Engineer: The target is an addiction module antidote protein of the HigA family, from Coriobacteriia.

Target sequence: MGISQYRLAKAIHKPQSAISDIVHGRRAITTEMAWLLSQALGTTPQFWLNLETTYQLKTFDTTAMPQVVAL

Starting nanobody, numbered sequentially along the chain: QVQLQESGGGLVQAGGSLRLSCAASGNISSDEPMGWYRQAPGKEREFVAAIFRGGITLYADSVKGRFTISRDNAKNTVYLQMNSLKPEDTAVYYCASDSSPYWGQGTQVTVSS

Analyst: All structures and binding effects here are computed predictions, not measurements.

Engineer: The first design changes binder Phe52 to Trp and Ser100 to Arg. Phe52 rests against target Leu41, Thr43 and Trp48, while Ser100 grazes target Asn50. Does this favour binding?

Analyst: It is predicted to disfavour binding strongly, and no reliable pose emerges. Tryptophan may be too bulky here, but either edit could be responsible.

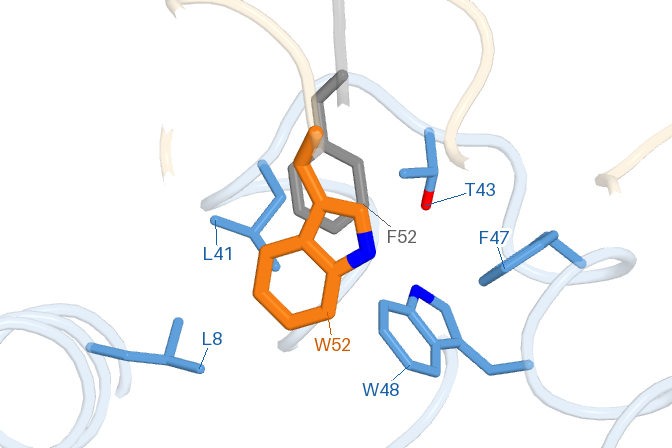
Phe52 to Trp near target Leu41, Thr43 and Trp48, with the old side chain gray, the new one orange and target residues blue. In every panel, a dashed line is a polar contact in that particular model; only those that persist from model to model count as bonds in the text.

Engineer: Next come Arg53 to Lys, Gly55 to Asn and Asp98 to Gln. The original residues hydrogen-bond to target Gly42, Met1 and Thr44, respectively. Better, worse or a tie?

Analyst: Far worse in the prediction, with no dependable placement. Disturbing three hydrogen-bonding sites at once may be too much.

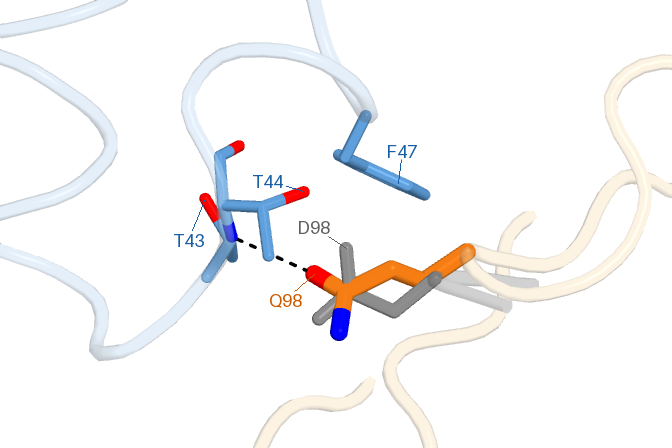
Asp98 to Gln beside target Thr43, Thr44 and Phe47.

Engineer: Are Gly35 to Leu, Ile56 to Thr and Thr57 to Tyr bad news? Gly35 brushes target Phe47, Ile56 contacts target Ile3, and Thr57 pairs its backbone with target Met1 and Ile3.

Analyst: No, they are good news for predicted binding, and this design becomes the template for further edits. Leu35 meets target Phe47, Trp48 and Leu51, and Thr56 retains its contact. Tyr57 keeps the backbone bonds while lying against target Met1 and Gly2. Filling a hydrophobic gap and covering the target's N-terminus may both help.

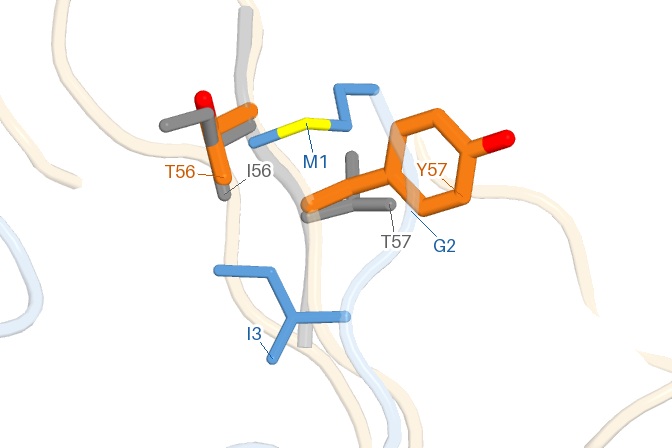
Thr57 to Tyr and Ile56 to Thr alongside target Met1, Gly2 and Ile3.

Engineer: Do Leu35 to Pro and Gly55 to Ser favour binding? Leu35 occupies that hydrophobic patch, and Gly55 now only skims target Met1.

Analyst: They heavily disfavour predicted binding, leaving no trustworthy pose. Proline could both sacrifice leucine's packing and distort the binder's strand.

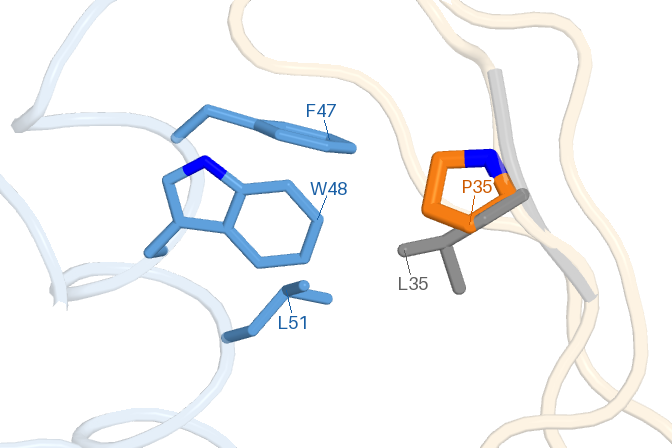
Leu35 to Pro, overlaid on the template's pose, with target Phe47, Trp48 and Leu51.

Engineer: How would you tag Leu35 to Gly with Tyr57 to Leu? The old side chains cover the target's hydrophobic patch and N-terminus, respectively.

Analyst: Worse, as modelled. Gly35 has no stable contact, and Leu57 loses target Gly2 and the backbone bond to Met1. Reduced packing at both sites is a plausible cause.

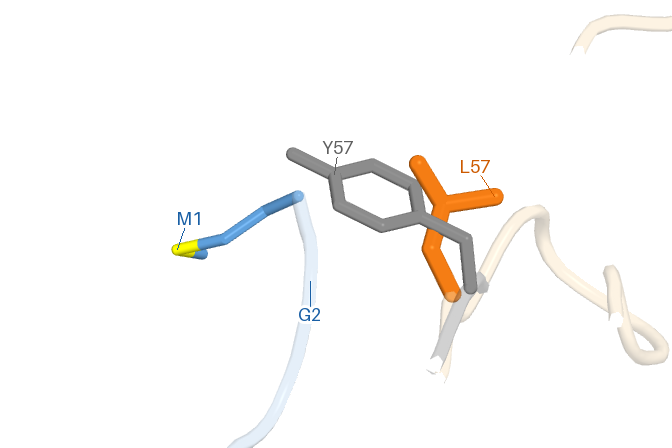
Tyr57 to Leu beside target Met1 and Gly2.

Engineer: Is Leu58 to Val with Tyr59 to Trp bad news? Leu58 lies against target Ser4 and Gln5, while Tyr59 hardly reaches target Ile3 and Gln5.

Analyst: Yes, very bad for predicted binding, and the pose is uncertain. Valine may be too short, or tryptophan too large.

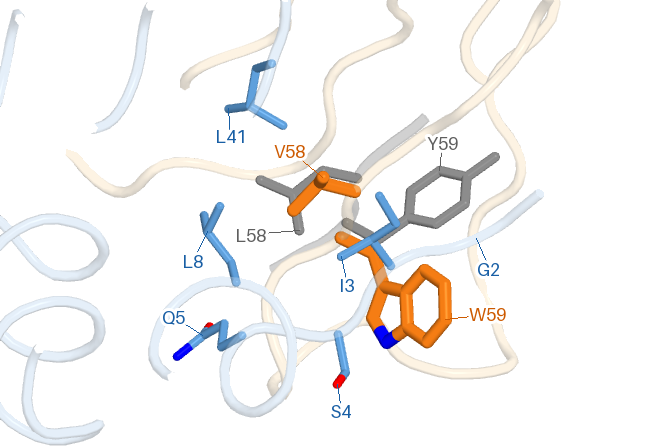
Leu58 to Val and Tyr59 to Trp near target Ile3, Ser4 and Gln5.

Engineer: Does Asp98 to Ser alone favour binding? The aspartate hydrogen-bonds to target Thr44 and touches target Phe47.

Analyst: It disfavours binding in the prediction. Ser98 keeps the Phe47 contact but loses Thr44, suggesting that the short hydroxyl cannot replace the carboxylate as a hydrogen-bond partner.

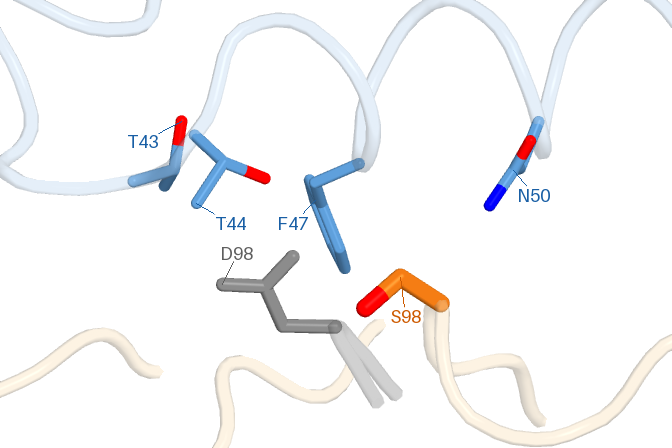
Asp98 to Ser with target Thr43, Thr44, Phe47 and Asn50.

Engineer: Take Leu58 to Phe with Tyr59 to Leu, again changing the contact with target Ser4 and Gln5 and its peripheral neighbour. Better, worse or a tie?

Analyst: Better by prediction, so both edits join the template. Phe58 contacts target Gln5 and Val23, while Leu59 only grazes target Ile3. Elsewhere, binder Gln39 gains a hydrogen bond to target Tyr55. The phenyl ring may help by bridging two target helices, although its effect is not isolated.

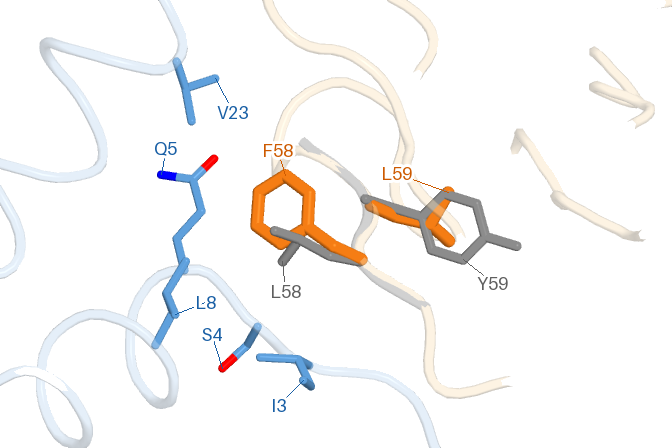
Leu58 to Phe and Tyr59 to Leu near target Ile3, Gln5, Leu8 and Val23.

Engineer: Is Pro33 to Lys with Phe52 to Leu bad news? Both original residues touch target Thr43, and Phe52 also reaches target Leu41 and Trp48.

Analyst: Yes, predicted binding suffers greatly. Lys33 adds a hydrogen bond to the backbone of target Gly42, but Leu52 keeps only Leu41. The new bond apparently cannot offset the lost aromatic packing.

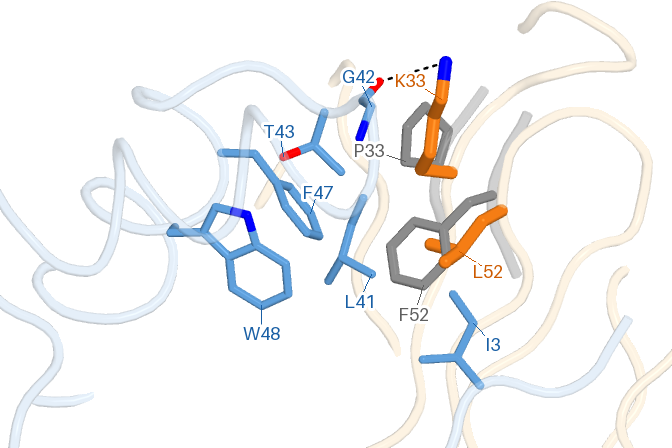
Pro33 to Lys and Phe52 to Leu among target Leu41, Gly42, Thr43 and Trp48.

Engineer: Consider Phe52 to Arg, Tyr57 to Met and Ala96 to Trp, whose current target contacts include Trp48, Met1 and Leu51, respectively. Favourable or unfavourable?

Analyst: Highly unfavourable as computed, with no credible pose. Placing a charge in the largely nonpolar site of Phe52 is one possible cause.

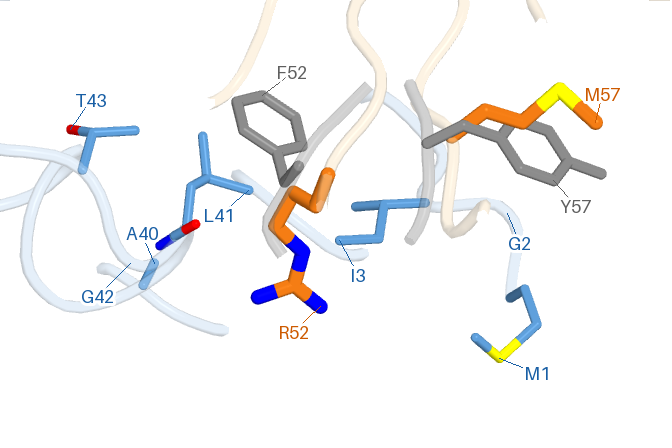
Phe52 to Arg and Tyr57 to Met, overlaid on the template's pose, near target Met1, Ile3, Leu41 and Thr43.

Engineer: What tag fits Thr56 to Ile, Tyr57 to Leu and Phe58 to Leu? On the target, Thr56 touches Ile3, Tyr57 covers Met1 and Gly2, and Phe58 spans Gln5 and Val23.

Analyst: Much worse, the prediction says. The contact at 56 and backbone bonds at 57 survive, but Leu57 loses target Gly2 and Leu58 shifts to target Ile3 and Ser4. Leucines seem to lack the rings' reach.

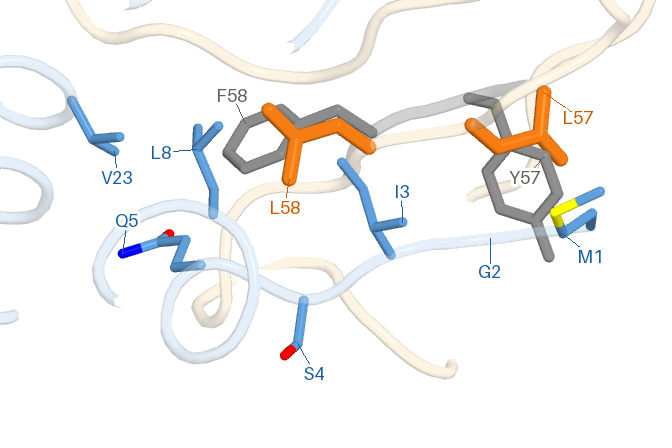
Tyr57 to Leu and Phe58 to Leu with target Met1, Gly2, Gln5 and Val23.

Engineer: Does Phe52 to Leu with Gly55 to Tyr spell trouble? Phe52 sits among target Leu41, Thr43 and Trp48, and Gly55 brushes target Met1.

Analyst: Yes, predicted binding falls sharply. Leu52 again loses Thr43 and Trp48, while the new tyrosine scarcely engages Met1. The missing ring at 52 probably contributes.

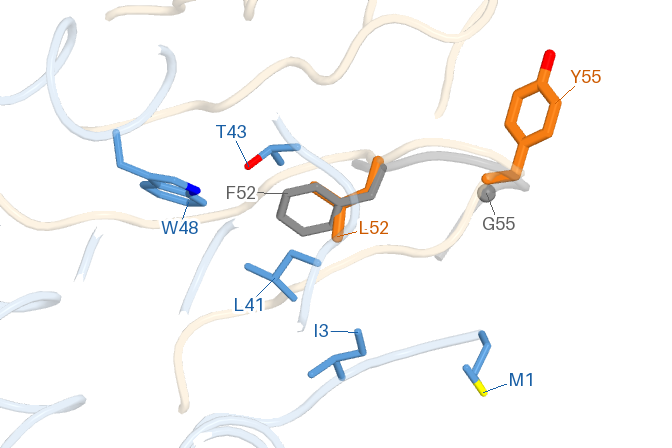
Phe52 to Leu and Gly55 to Tyr near target Met1, Leu41, Thr43 and Trp48.

Engineer: Does Asp98 to Arg favour binding? In this template, the aspartate bonds to both backbone and side chain of target Thr44 and touches target Phe47.

Analyst: It strongly disfavours modelled binding, and no convincing pose remains. A long, positive side chain seems ill suited to a site that accommodates a compact hydrogen-bond acceptor.

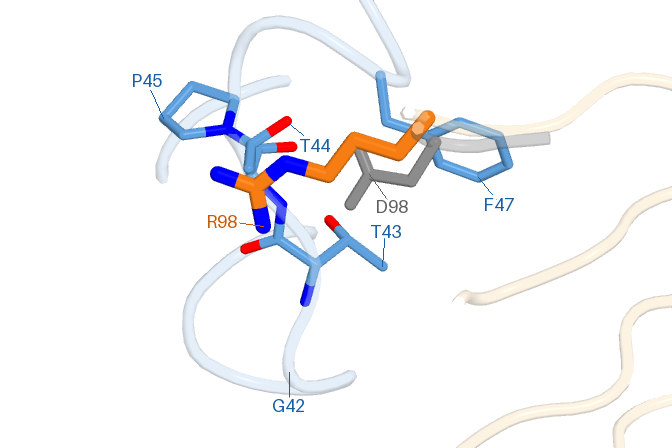
Asp98 to Arg, overlaid on the template's pose, beside target Thr43, Thr44 and Phe47.

Engineer: Now tag Phe52 to Tyr, Gly55 to Ser and Ser97 to Asn. Phe52 has its usual partners, while Gly55 and Ser97 graze target Met1 and Phe47, respectively.

Analyst: Far worse, as computed. Yet Tyr52 keeps those partners, Ser55 makes a backbone bond to target Met1, and Asn97 stays peripheral. Binder Ala96 and Asp98 lose some packing, but the contacts do not readily explain so large a drop.

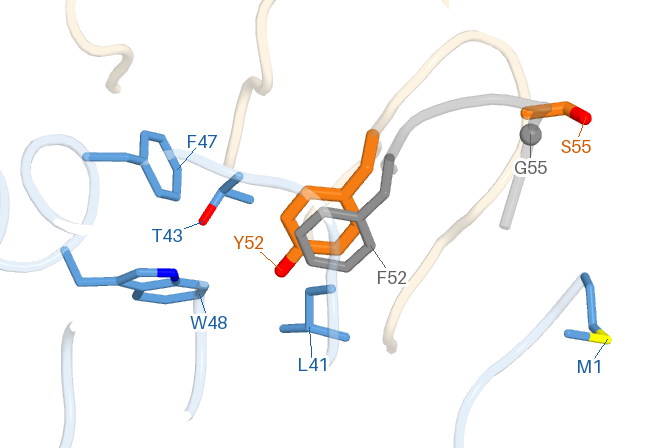
Phe52 to Tyr and Gly55 to Ser with target Met1, Leu41, Thr43 and Trp48.

Engineer: Leu35 to Gly with Tyr57 to Leu returns, now on the template carrying Phe58. The old residues still cover the target's hydrophobic patch and N-terminus. Bad news here?

Analyst: Yes, the predicted loss is large. Gly35 makes no lasting contact, and Leu57 keeps only its backbone bond to target Ile3. This again suggests that one or both larger side chains matter.

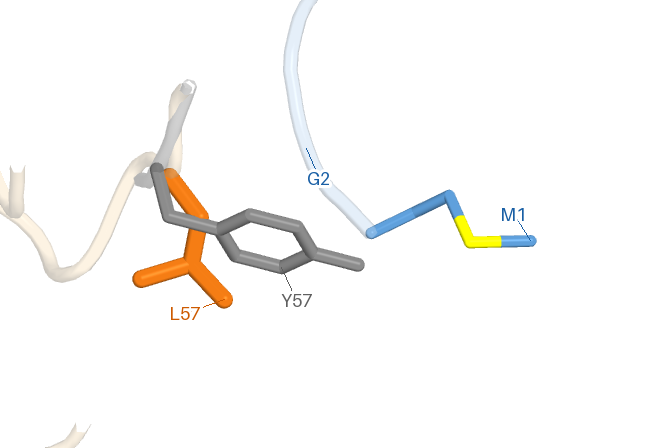
Tyr57 to Leu next to target Met1 and Gly2.

Engineer: Do Pro33 to Leu and Leu35 to Asn help or hinder? Pro33 leans on target Thr43, and Leu35 on target Phe47, Trp48 and Leu51.

Analyst: They severely hinder predicted binding, with no settled pose. A polar amide probably suits that patch poorly, and replacing proline may also reshape the binder's loop.

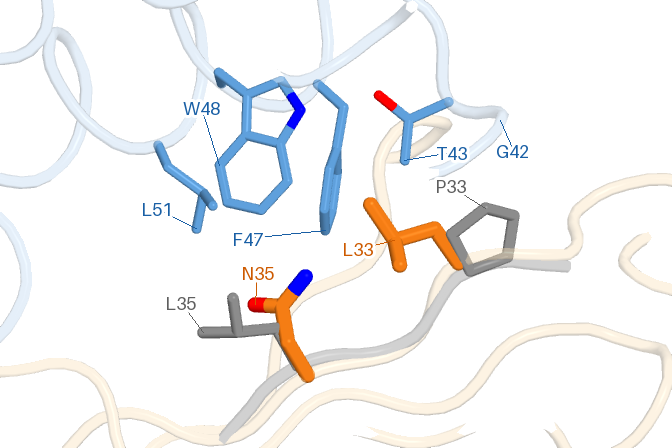
Pro33 to Leu and Leu35 to Asn, overlaid on the template's pose, near target Thr43, Phe47, Trp48 and Leu51.

Engineer: Ala96 to Tyr replaces a small residue touching target Leu51. Better, worse or a tie?

Analyst: Better in the prediction, and it enters the template. Tyr96 lies against target Phe47 and Leu51 and hydrogen-bonds to the latter's backbone. Its ring likely extends the hydrophobic contact while its hydroxyl adds an anchor.

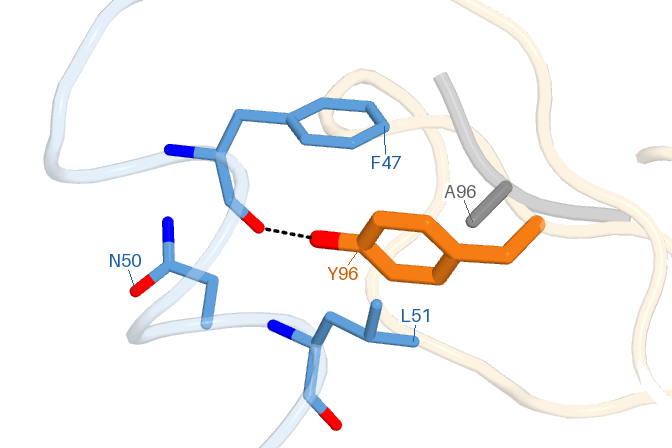
Ala96 to Tyr beside target Phe47, Asn50 and Leu51.

Engineer: Are Thr56 to Ser, Tyr96 to Phe and Tyr102 to Lys bad news? Thr56 touches target Ile3, Tyr96 has the contacts just described, and Tyr102 has no consistent target partner.

Analyst: Yes, the computed result is far worse, without a reliable pose. Phenylalanine lacks the hydroxyl for bonding to target Leu51, but the other edits may matter too.

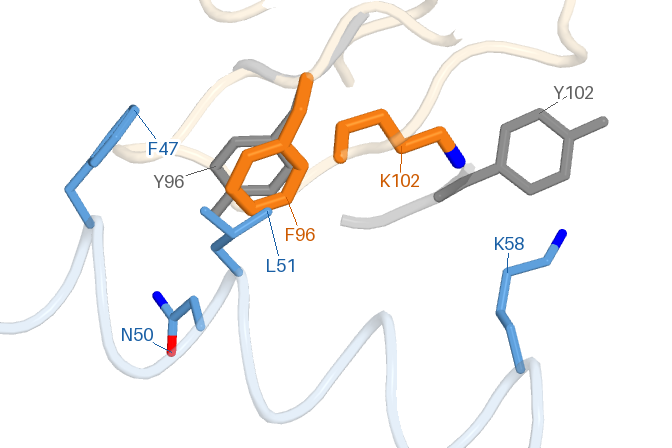
Tyr96 to Phe and Tyr102 to Lys, overlaid on the template's pose, with target Phe47, Asn50, Leu51 and Lys58.

Engineer: Does Gly55 to Ala favour binding? The glycine makes only glancing contact with target Met1.

Analyst: It strongly disfavours predicted binding. Ala55 touches Met1 just as lightly, so contacts offer no explanation. The loop may need a backbone shape that glycine adopts most easily, which could also have hurt the designs with Asn, Ser or Tyr here.

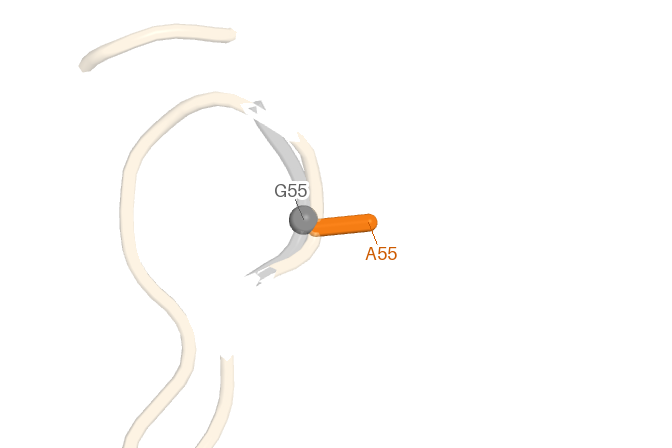
Gly55 to Ala, with no target residue near enough to draw.

Engineer: Which design is best overall?

Analyst: The one carrying Gly35 to Leu, Ile56 to Thr, Thr57 to Tyr, Leu58 to Phe, Tyr59 to Leu and Ala96 to Tyr. It is predicted to bind far better than the start, with a confidently modelled interface.

Its sequence: QVQLQESGGGLVQAGGSLRLSCAASGNISSDEPMLWYRQAPGKEREFVAAIFRGGTYFLADSVKGRFTISRDNAKNTVYLQMNSLKPEDTAVYYCYSDSSPYWGQGTQVTVSS

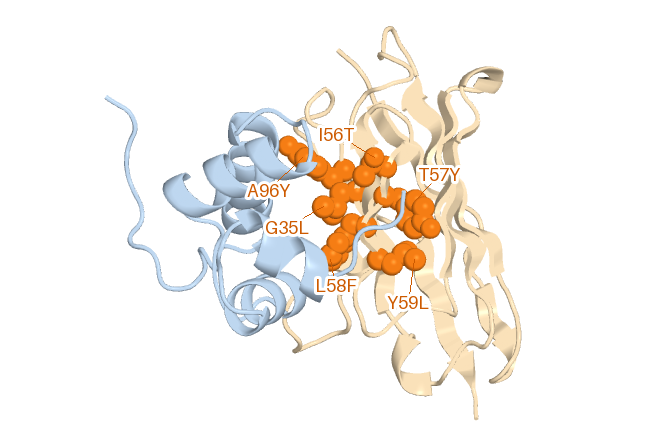
The whole complex, with the target pale blue, the binder pale orange and side chains that differ from the start as orange spheres.

Engineer: What does this target want from a binder?

Analyst: The predictions favour covering target Phe47, Trp48 and Leu51 with a hydrophobic Leu35 and a Tyr96 that also hydrogen-bonds. They favour aromatic rings nearby too: Phe52 against target Leu41, Thr43 and Trp48, Tyr57 pairing its backbone with the target's N-terminus, and Phe58 reaching target Val23. The binder's unedited framework supports these, with Arg45 forming a salt bridge to target Glu52, and binder Phe47 and Trp103 adding packing.

Single edits argue for keeping glycine at binder position 55 and a compact, hydrogen-bonding aspartate at 98. Combined edits suggest, less directly, avoiding glycine, proline or a polar residue at 35, replacement of Phe52, and smaller aliphatic residues in place of the rings at 57 and 58.